User: The target is a bacterial acylphosphatase: METMHLLISGKVQGVFFRETSRRLAEKLHINGWIKNCADGKVEAVVTGDKSEVEQFIEFCKTGPERAFVEKVEVSKREKTDFKKFEVIRNH
The starting binder is a nanobody: QVQLQESGGGLVQAGGSLRLSCTTSGFTSINAYLSWFRQAPGEEREFVGAIMRIGGITDYADSVKGRFTISRDNAKNTFYLQMNSLKTEDTAVYYCAAIEKKMGRRSYEDGNYYWGQGTQVTVSS

Backbone model:
């Protein structure tokens, strides 16, 4: 189990990025959160098994069908257990 | 190079079922969208449904929702279209297709659909 922070740049808002990520996280048994940032980026923190987290990160590098991803910044975080994968809409 | 080959087409009575297969090879990215399209004579090619290669998330056209199911078998590099409650209007050539997504590229702008040869499905009344 490991926790990773992702900052995703490009045309990544308004393209179902958060909802597609939530559906993927459910299938990969990943918990954490994802949100739209005011600067147009998408930010996520994810906790899960190493191989599943790697698959989630690979998805984020290209995003859902309508997304255009320019960059994904990934950093390791102190392990944090989350109860669910939450789409944050008002932060 | 991505290659796709359909199989499983044929003649079936209305109300019946049929399963199409698409065998795939040559992907260089694990993030790909695997799709089914169909085209009846004299009509435009119509999206039927898709499955994400990562995680298996599916989406369907409204005309087939609830009747058709897309699934995959990663070990066999194959994805499927299960067609139930078939209607005569489902008669078409069915194509499997793929778009491979890579960072910094737009799938729409790249125009990089890879297509199979098509398989005929005929639904008789």
């Amino acid at each position: 189990m490991e926790t990773m922070h992702l900052l995703i740049s490009g045309k990544v808002q308004g393209v179902f990025f958060r909802e597609t990520s939530r559906r993927l996280a459910e299938k990969l048994h990943i918990n954490g959160w994802i949100k739209n940032c005011a600067d147009g980026k998408v930010e996520a923190v994810v906790t899960g098994d190493k191989s599943e987290v790697e698959q989630f990160i690979e998805f984020c590098k290209t995003g859902p069908e309508r997304a255009f991803v320019e960059k994904v910044e990934v950093s390791k975080r102190e392990k944090t257990d989350f109860k669910k994968f939450e789409v944050i809409r008002n932060h | 190079q991505v290659q796709l080959q359909e199989s499983g087409g044929g003649l079936v009575q209305a109300g019946g079922s049929l399963r199409l297969s698409c065998t795939t090879s040559g992907f260089t990215s694990i993030n790909a969208y695997l799709s089914w399209f169909r085209q009846a004579p004299g009509e435009e090619r119509e999206f039927v449904g898709a499955i994400m290669r990562i995680g298996g998330i599916t989406d369907y056209a409204d005309s087939v929702k609830g009747r058709f199911t897309i699934s995959r078998d990663n070990a066999k590099n194959t994805f499927y279209l299960q067609m139930n409650s078939l209607k005569t209007e489902d008669t078409a050539v069915y194509y499997c297709a793929a778009i491979e997504k890579k960072m910094g590229r737009r799938s729409y702008e790249d125009g990089n659909y890879y297509w199979g040869q098509g398989t005929q499905v005929t639904v008789s009344s």

Advisor: Every structure and binding effect here is predicted by a model, not measured.

User: Does the R106P variant, numbering sequentially along each chain, bind more tightly than the starting design?

Advisor: No, predicted binding is essentially unchanged. The binder's Arg106, in CDR3, rests against the target's Phe68, and proline does the same, so this contact seems not to need a positive charge. The starting sequence remains the working design.

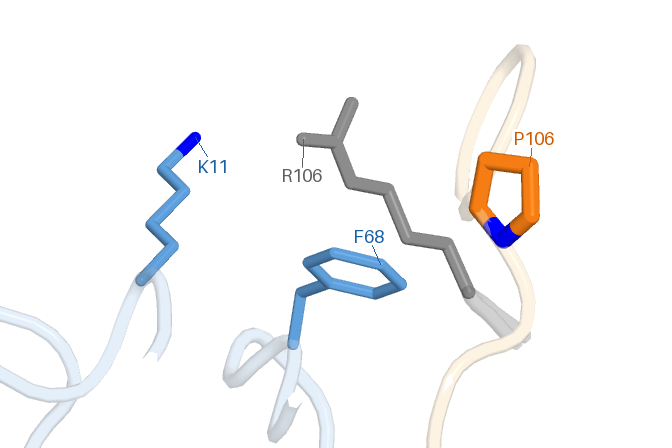
R106P near the target's Lys11 and Phe68, with the old side chain gray, the new one orange and target residues blue. In every panel, a dashed line is a polar contact in that particular model; the text goes by what most predictions agree on, which may be fewer bonds.

User: If we swap in M103R, does the binder hold onto the target any differently?

Advisor: Yes, it is predicted to lose much of its hold. Met103 in CDR3 lies against the target's Lys61, Val69, Glu70 and Lys71, while the arginine variant cannot be placed reliably. Methionine can nestle among the hydrocarbon parts of those side chains, whereas arginine probably brings an unwelcome positive charge near two lysines. Met103 stays.

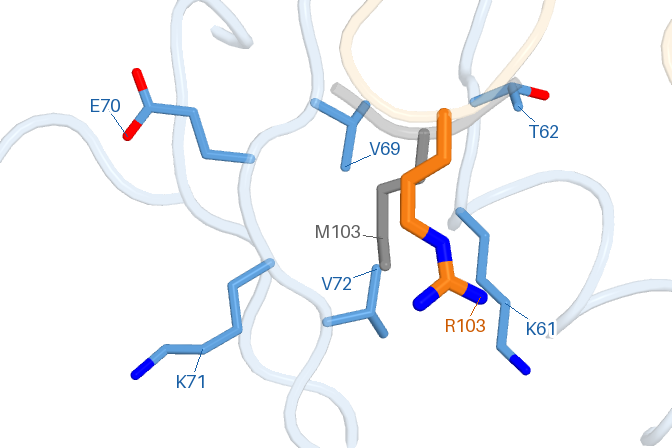
M103R with the target's Lys61, Val69, Glu70 and Lys71.

User: Is Y33K together with R105E a gain, a loss or neutral?

Advisor: A large predicted loss. Tyr33 in CDR1 leans on the target's Pro64 and Glu65 and hydrogen-bonds to the Glu65 backbone, while Arg105 in CDR3 only grazes the target's Phe68. The variant has no dependable binding arrangement. Losing the aromatic ring is a plausible cause, but this step cannot separate the mutations, and both are dropped.

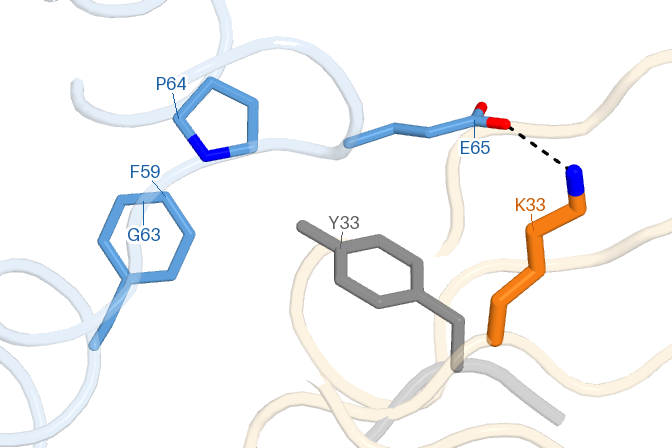
Y33K with the target's Phe59, Pro64 and Glu65.

User: Does Y113D improve binding, or is it a liability?

Advisor: It's a predicted liability. Tyr113 in CDR3 just brushes the target's Glu65, and with aspartate the complex becomes uncertain. An acid so near that glutamate may be repelled, so tyrosine is kept.

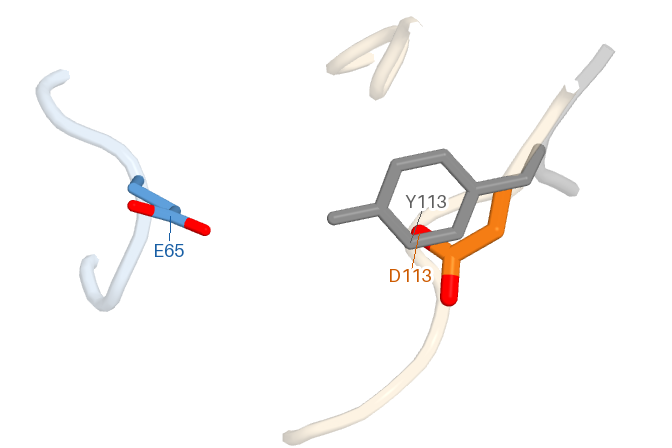
Y113D beside the target's Glu65.

User: Does I99L weaken or strengthen binding?

Advisor: It strengthens predicted binding. Ile99 in CDR3 has no consistent contact with the target, but leucine reaches the target's Glu65. The two are equal in size, and moving the branch one carbon outward may give a better fit. I99L enters the working design.

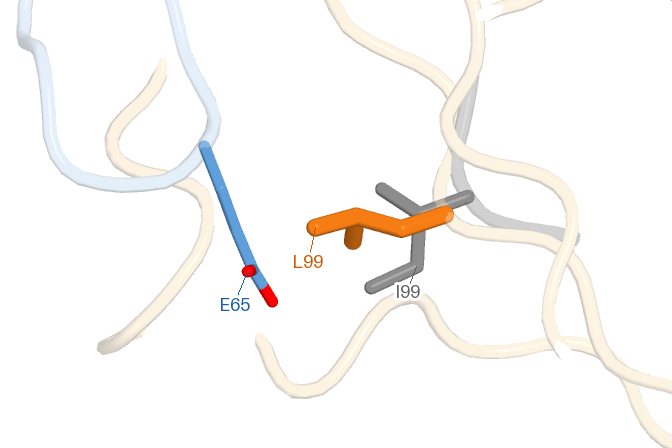
I99L beside the target's Glu65.

User: How would you describe the impact of G104L?

Advisor: Strongly negative, according to the prediction. Gly104 in CDR3 forms a backbone-to-backbone hydrogen bond with Val69, on a strand of the target, and the leucine variant finds no convincing fit. Such pairing needs a close approach, which glycine's flexibility and lack of a side chain probably allow. Gly104 stays.

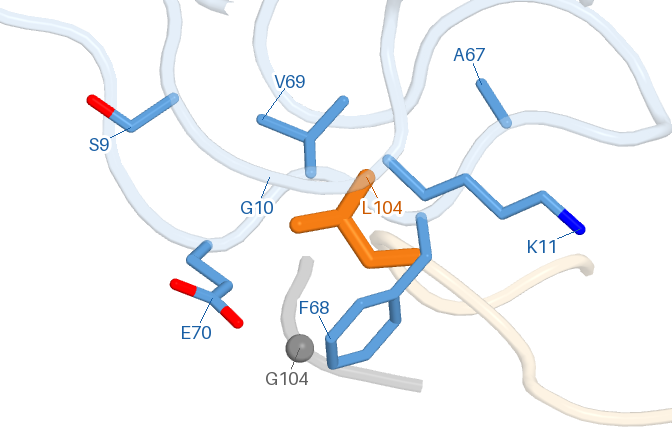
G104L overlaid on the earlier complex, near the target's Phe68, Val69 and Glu70.

User: Does the S107G variant bind more tightly than the working design?

Advisor: No, predicted binding is much weaker. Ser107 in CDR3 makes no lasting contact with the target, yet the glycine variant cannot be positioned with confidence. The contacts don't explain this, though glycine might make the loop too floppy. Serine is retained.

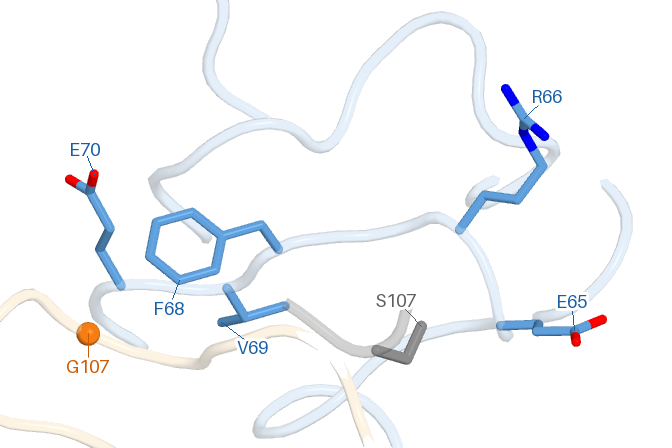
S107G overlaid on the earlier complex, with the target's Glu65, Arg66 and Phe68.

User: With K101N and M103H swapped in, does the binder hold on any differently?

Advisor: Yes, its modelled hold is far poorer. In CDR3, Lys101 lies along the target's Thr62 and Glu65 and hydrogen-bonds to the backbone of Pro64, Glu65 and Ala67. The binder's Met103 touches the target's Lys61 and Val69. With both replaced, no reliable complex emerges. Asparagine may be too short to reach that backbone, and histidine is stiffer and more polar than methionine, but either could be responsible. Neither is kept.

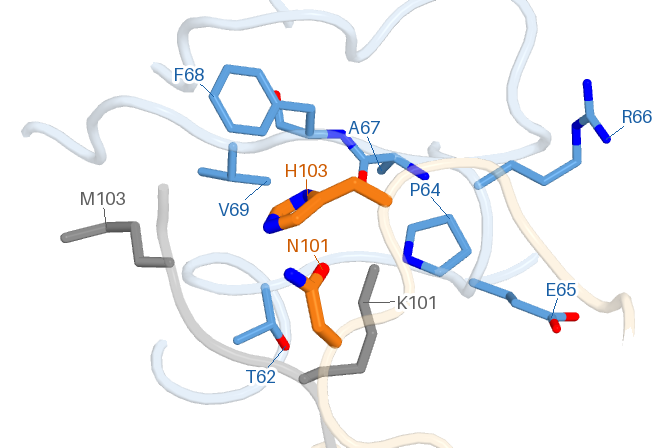
K101N and M103H overlaid on the earlier complex, with the target's Thr62, Pro64, Glu65, Ala67 and Val69.

User: How would you label R106P with Y108R: gain, loss or neutral?

Advisor: A predicted gain. In CDR3, Pro106 meets the target's Phe68 as arginine does, and position 108 has no regular target contact as either tyrosine or arginine. R106P alone is neutral in the starting design, which points to Y108R or the combination, although the contacts offer no reason. Both mutations join the working design.

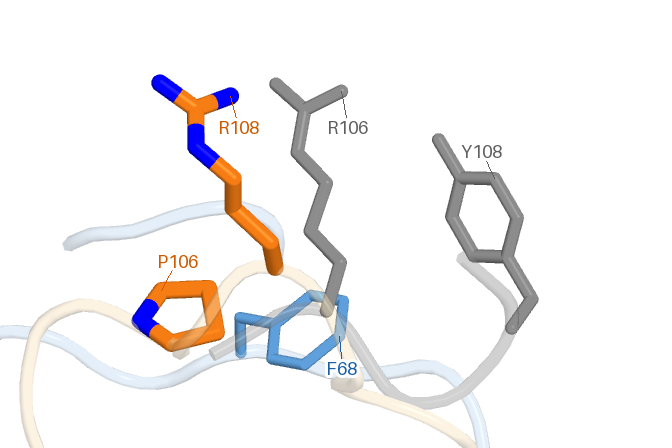
R106P and Y108R with the target's Phe68, the previous binder overlaid on the new complex.

User: Is Y33E an improvement or a liability?

Advisor: It's a severe liability in the prediction. The binder's Tyr33 sits against the target's Glu65, and the glutamate variant has no trustworthy placement. Charge repulsion may contribute, but lysine here also fares badly, albeit alongside R105E, so the shared problem may be the missing ring. Tyr33 stays.

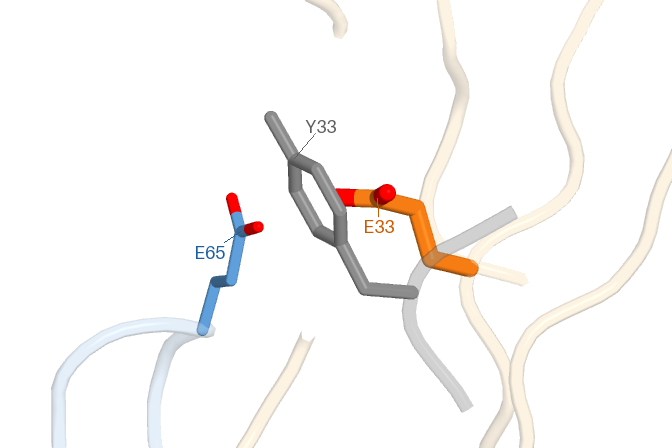
Y33E beside the target's Glu65.

User: Do N31S and L99D together weaken or strengthen binding?

Advisor: They greatly weaken predicted binding. Asn31 in CDR1 touches and hydrogen-bonds to the target's Thr62, and the binder's Leu99 rests on the target's Glu65. How the variant would sit is unclear. Serine may fall short of the threonine, and aspartate may repel the glutamate, but this step isolates neither effect. Both mutations are discarded.

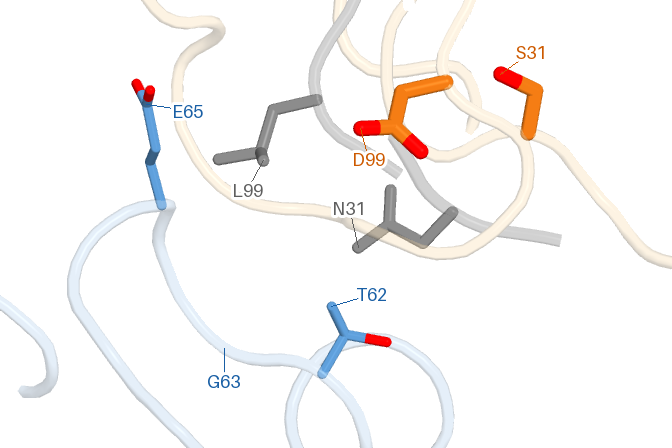
N31S and L99D with the target's Thr62, Gly63 and Glu65.

User: What impact does G104K have?

Advisor: A strongly negative one is expected. The binder's Lys104 contacts the target's Glu70, but glycine's backbone hydrogen bond to the target's Val69 disappears. Elsewhere, the binder's Asn31 gains a hydrogen bond to the target's Gly63 backbone, and the binder's Ile54 loses touch with the target's Glu58. Taken with G104L, this suggests that a bulky side chain disrupts the backbone pairing, even if it finds a partner of its own. Glycine is kept.

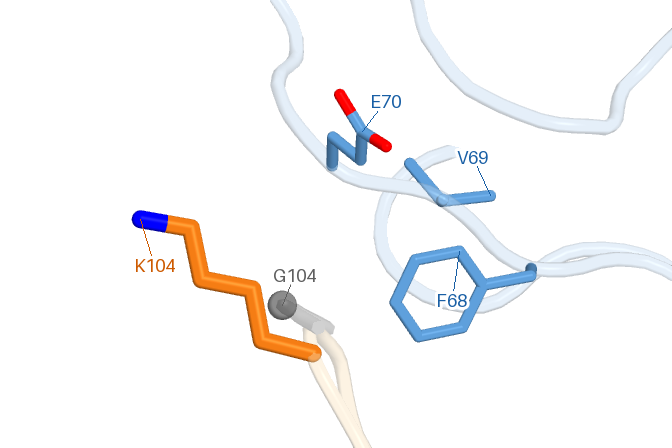
G104K with the target's Phe68, Val69 and Glu70.

User: Does the I54K variant bind more tightly than the working design?

Advisor: No, computed binding is far weaker. Ile54 in CDR2 presses against Glu58 and Phe59 on a target helix, and the lysine variant yields no credible complex. The nearby glutamate might seem to invite a positive charge, but covering the phenylalanine with a hydrophobic side chain probably matters more. Ile54 stays.

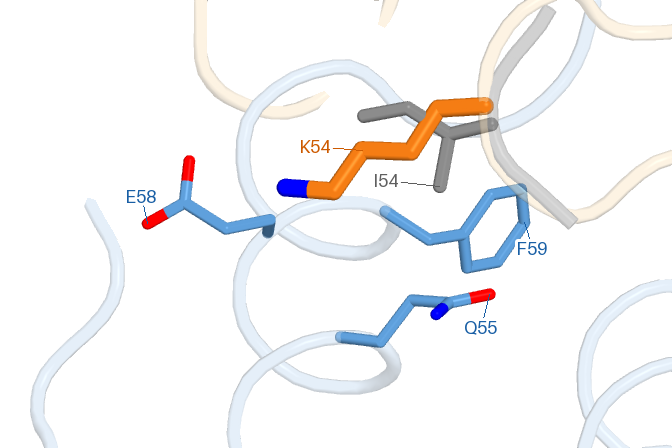
I54K overlaid on the earlier complex, with the target's Gln55, Glu58 and Phe59.

User: If we swap in N112T, does the binder's hold change?

Advisor: Yes, it is predicted to hold on better. Neither asparagine nor threonine at this CDR3 position keeps contact with the target, and the binder's Leu99 even loses its contact with the target's Glu65. The contacts therefore don't account for the gain, though the branched threonine might favor a helpful loop shape. N112T is carried forward.

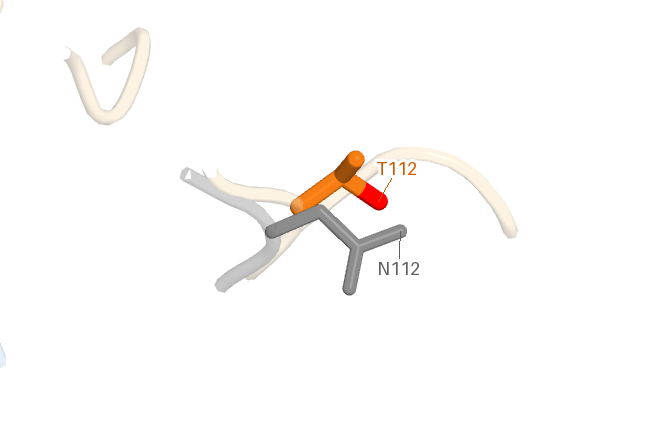
N112T, with no target residue close enough to be drawn.

User: Is R105K with Y113E a gain, a loss or neutral?

Advisor: A large computed loss. In the working design, Arg105 has no stable contact with the target, while Tyr113 now hydrogen-bonds to the target's Glu65. The variant's position on the target is unresolved. Repulsion between Glu113 and that glutamate would agree with the Y113D step, though R105K may also contribute. Neither is adopted.

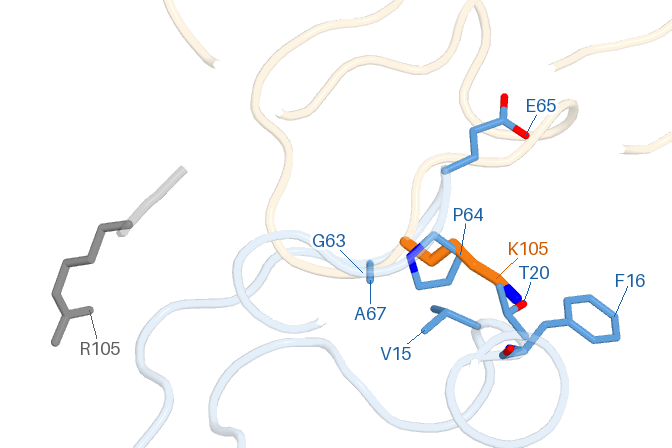
R105K overlaid on the earlier complex, with target residues including Phe16, Pro64 and Glu65.

User: Does K101M improve binding, or is it a liability?

Advisor: It's a major predicted liability. The binder's Lys101 stretches along the target's Thr62 and Glu65 and hydrogen-bonds to the backbone of Pro64, Glu65 and Ala67, whereas the methionine variant settles into no clear arrangement. Methionine offers a similarly long, flexible chain but cannot donate hydrogen bonds, so lysine's charged amino group is probably what this loop needs. Its absence could also explain the step containing K101N. Lys101 stays.

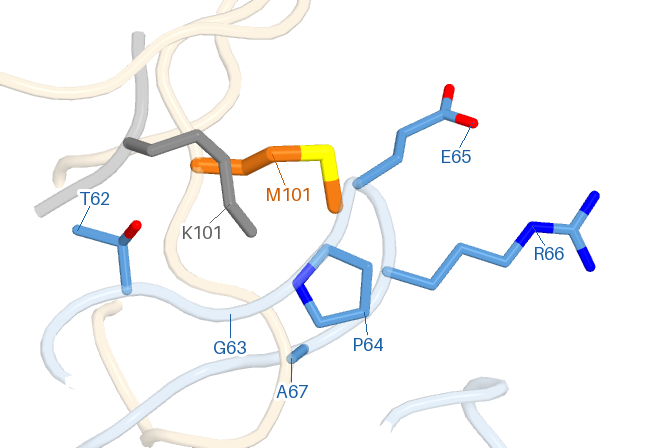
K101M overlaid on the earlier complex, with the target's Thr62, Pro64, Glu65 and Ala67.

User: Which design is best overall?

Advisor: The one carrying I99L, R106P, Y108R and N112T. It is predicted to bind far better than the start, with a confidently modelled interface. Its sequence is: QVQLQESGGGLVQAGGSLRLSCTTSGFTSINAYLSWFRQAPGEEREFVGAIMRIGGITDYADSVKGRFTISRDNAKNTFYLQMNSLKTEDTAVYYCAALEKKMGRPSREDGTYYWGQGTQVTVSS

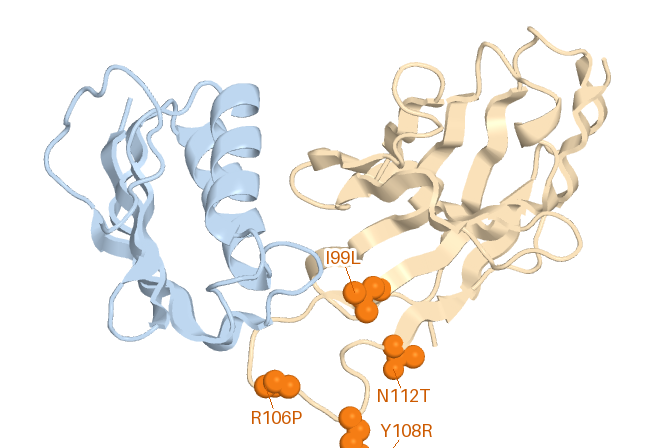
The whole final complex, with the target pale blue, the binder pale orange and the side chains that differ from the start as orange spheres.

User: What does this target want from a binder?

Advisor: The predictions favor keeping the central contacts. In CDR3, that means lysine at 101 to hydrogen-bond with the target's loop backbone, an uncharged, flexible methionine at 103 against the target's Lys61, Val69 and Lys71, and glycine at 104 to pair with the Val69 backbone. They also favor tyrosines at binder positions 33 and 113 around the target's Glu65, and hydrophobic isoleucine at 54 over the target's Phe59.

The binder's Asn31 hydrogen-bonds to the target's Thr62, but is never changed alone. In CDR2, Met52 and Ile57 cover the target's helices and Asp59 forms a salt bridge with the target's Arg23, though no step tests them.

The predictions argue against acids near the target's Glu65, positive charges at binder positions 54 and 103, bulk at 104 and glycine at 107. They favor refining CDR3 around the central contacts, where mutations can improve predicted binding while adding little or no direct contact.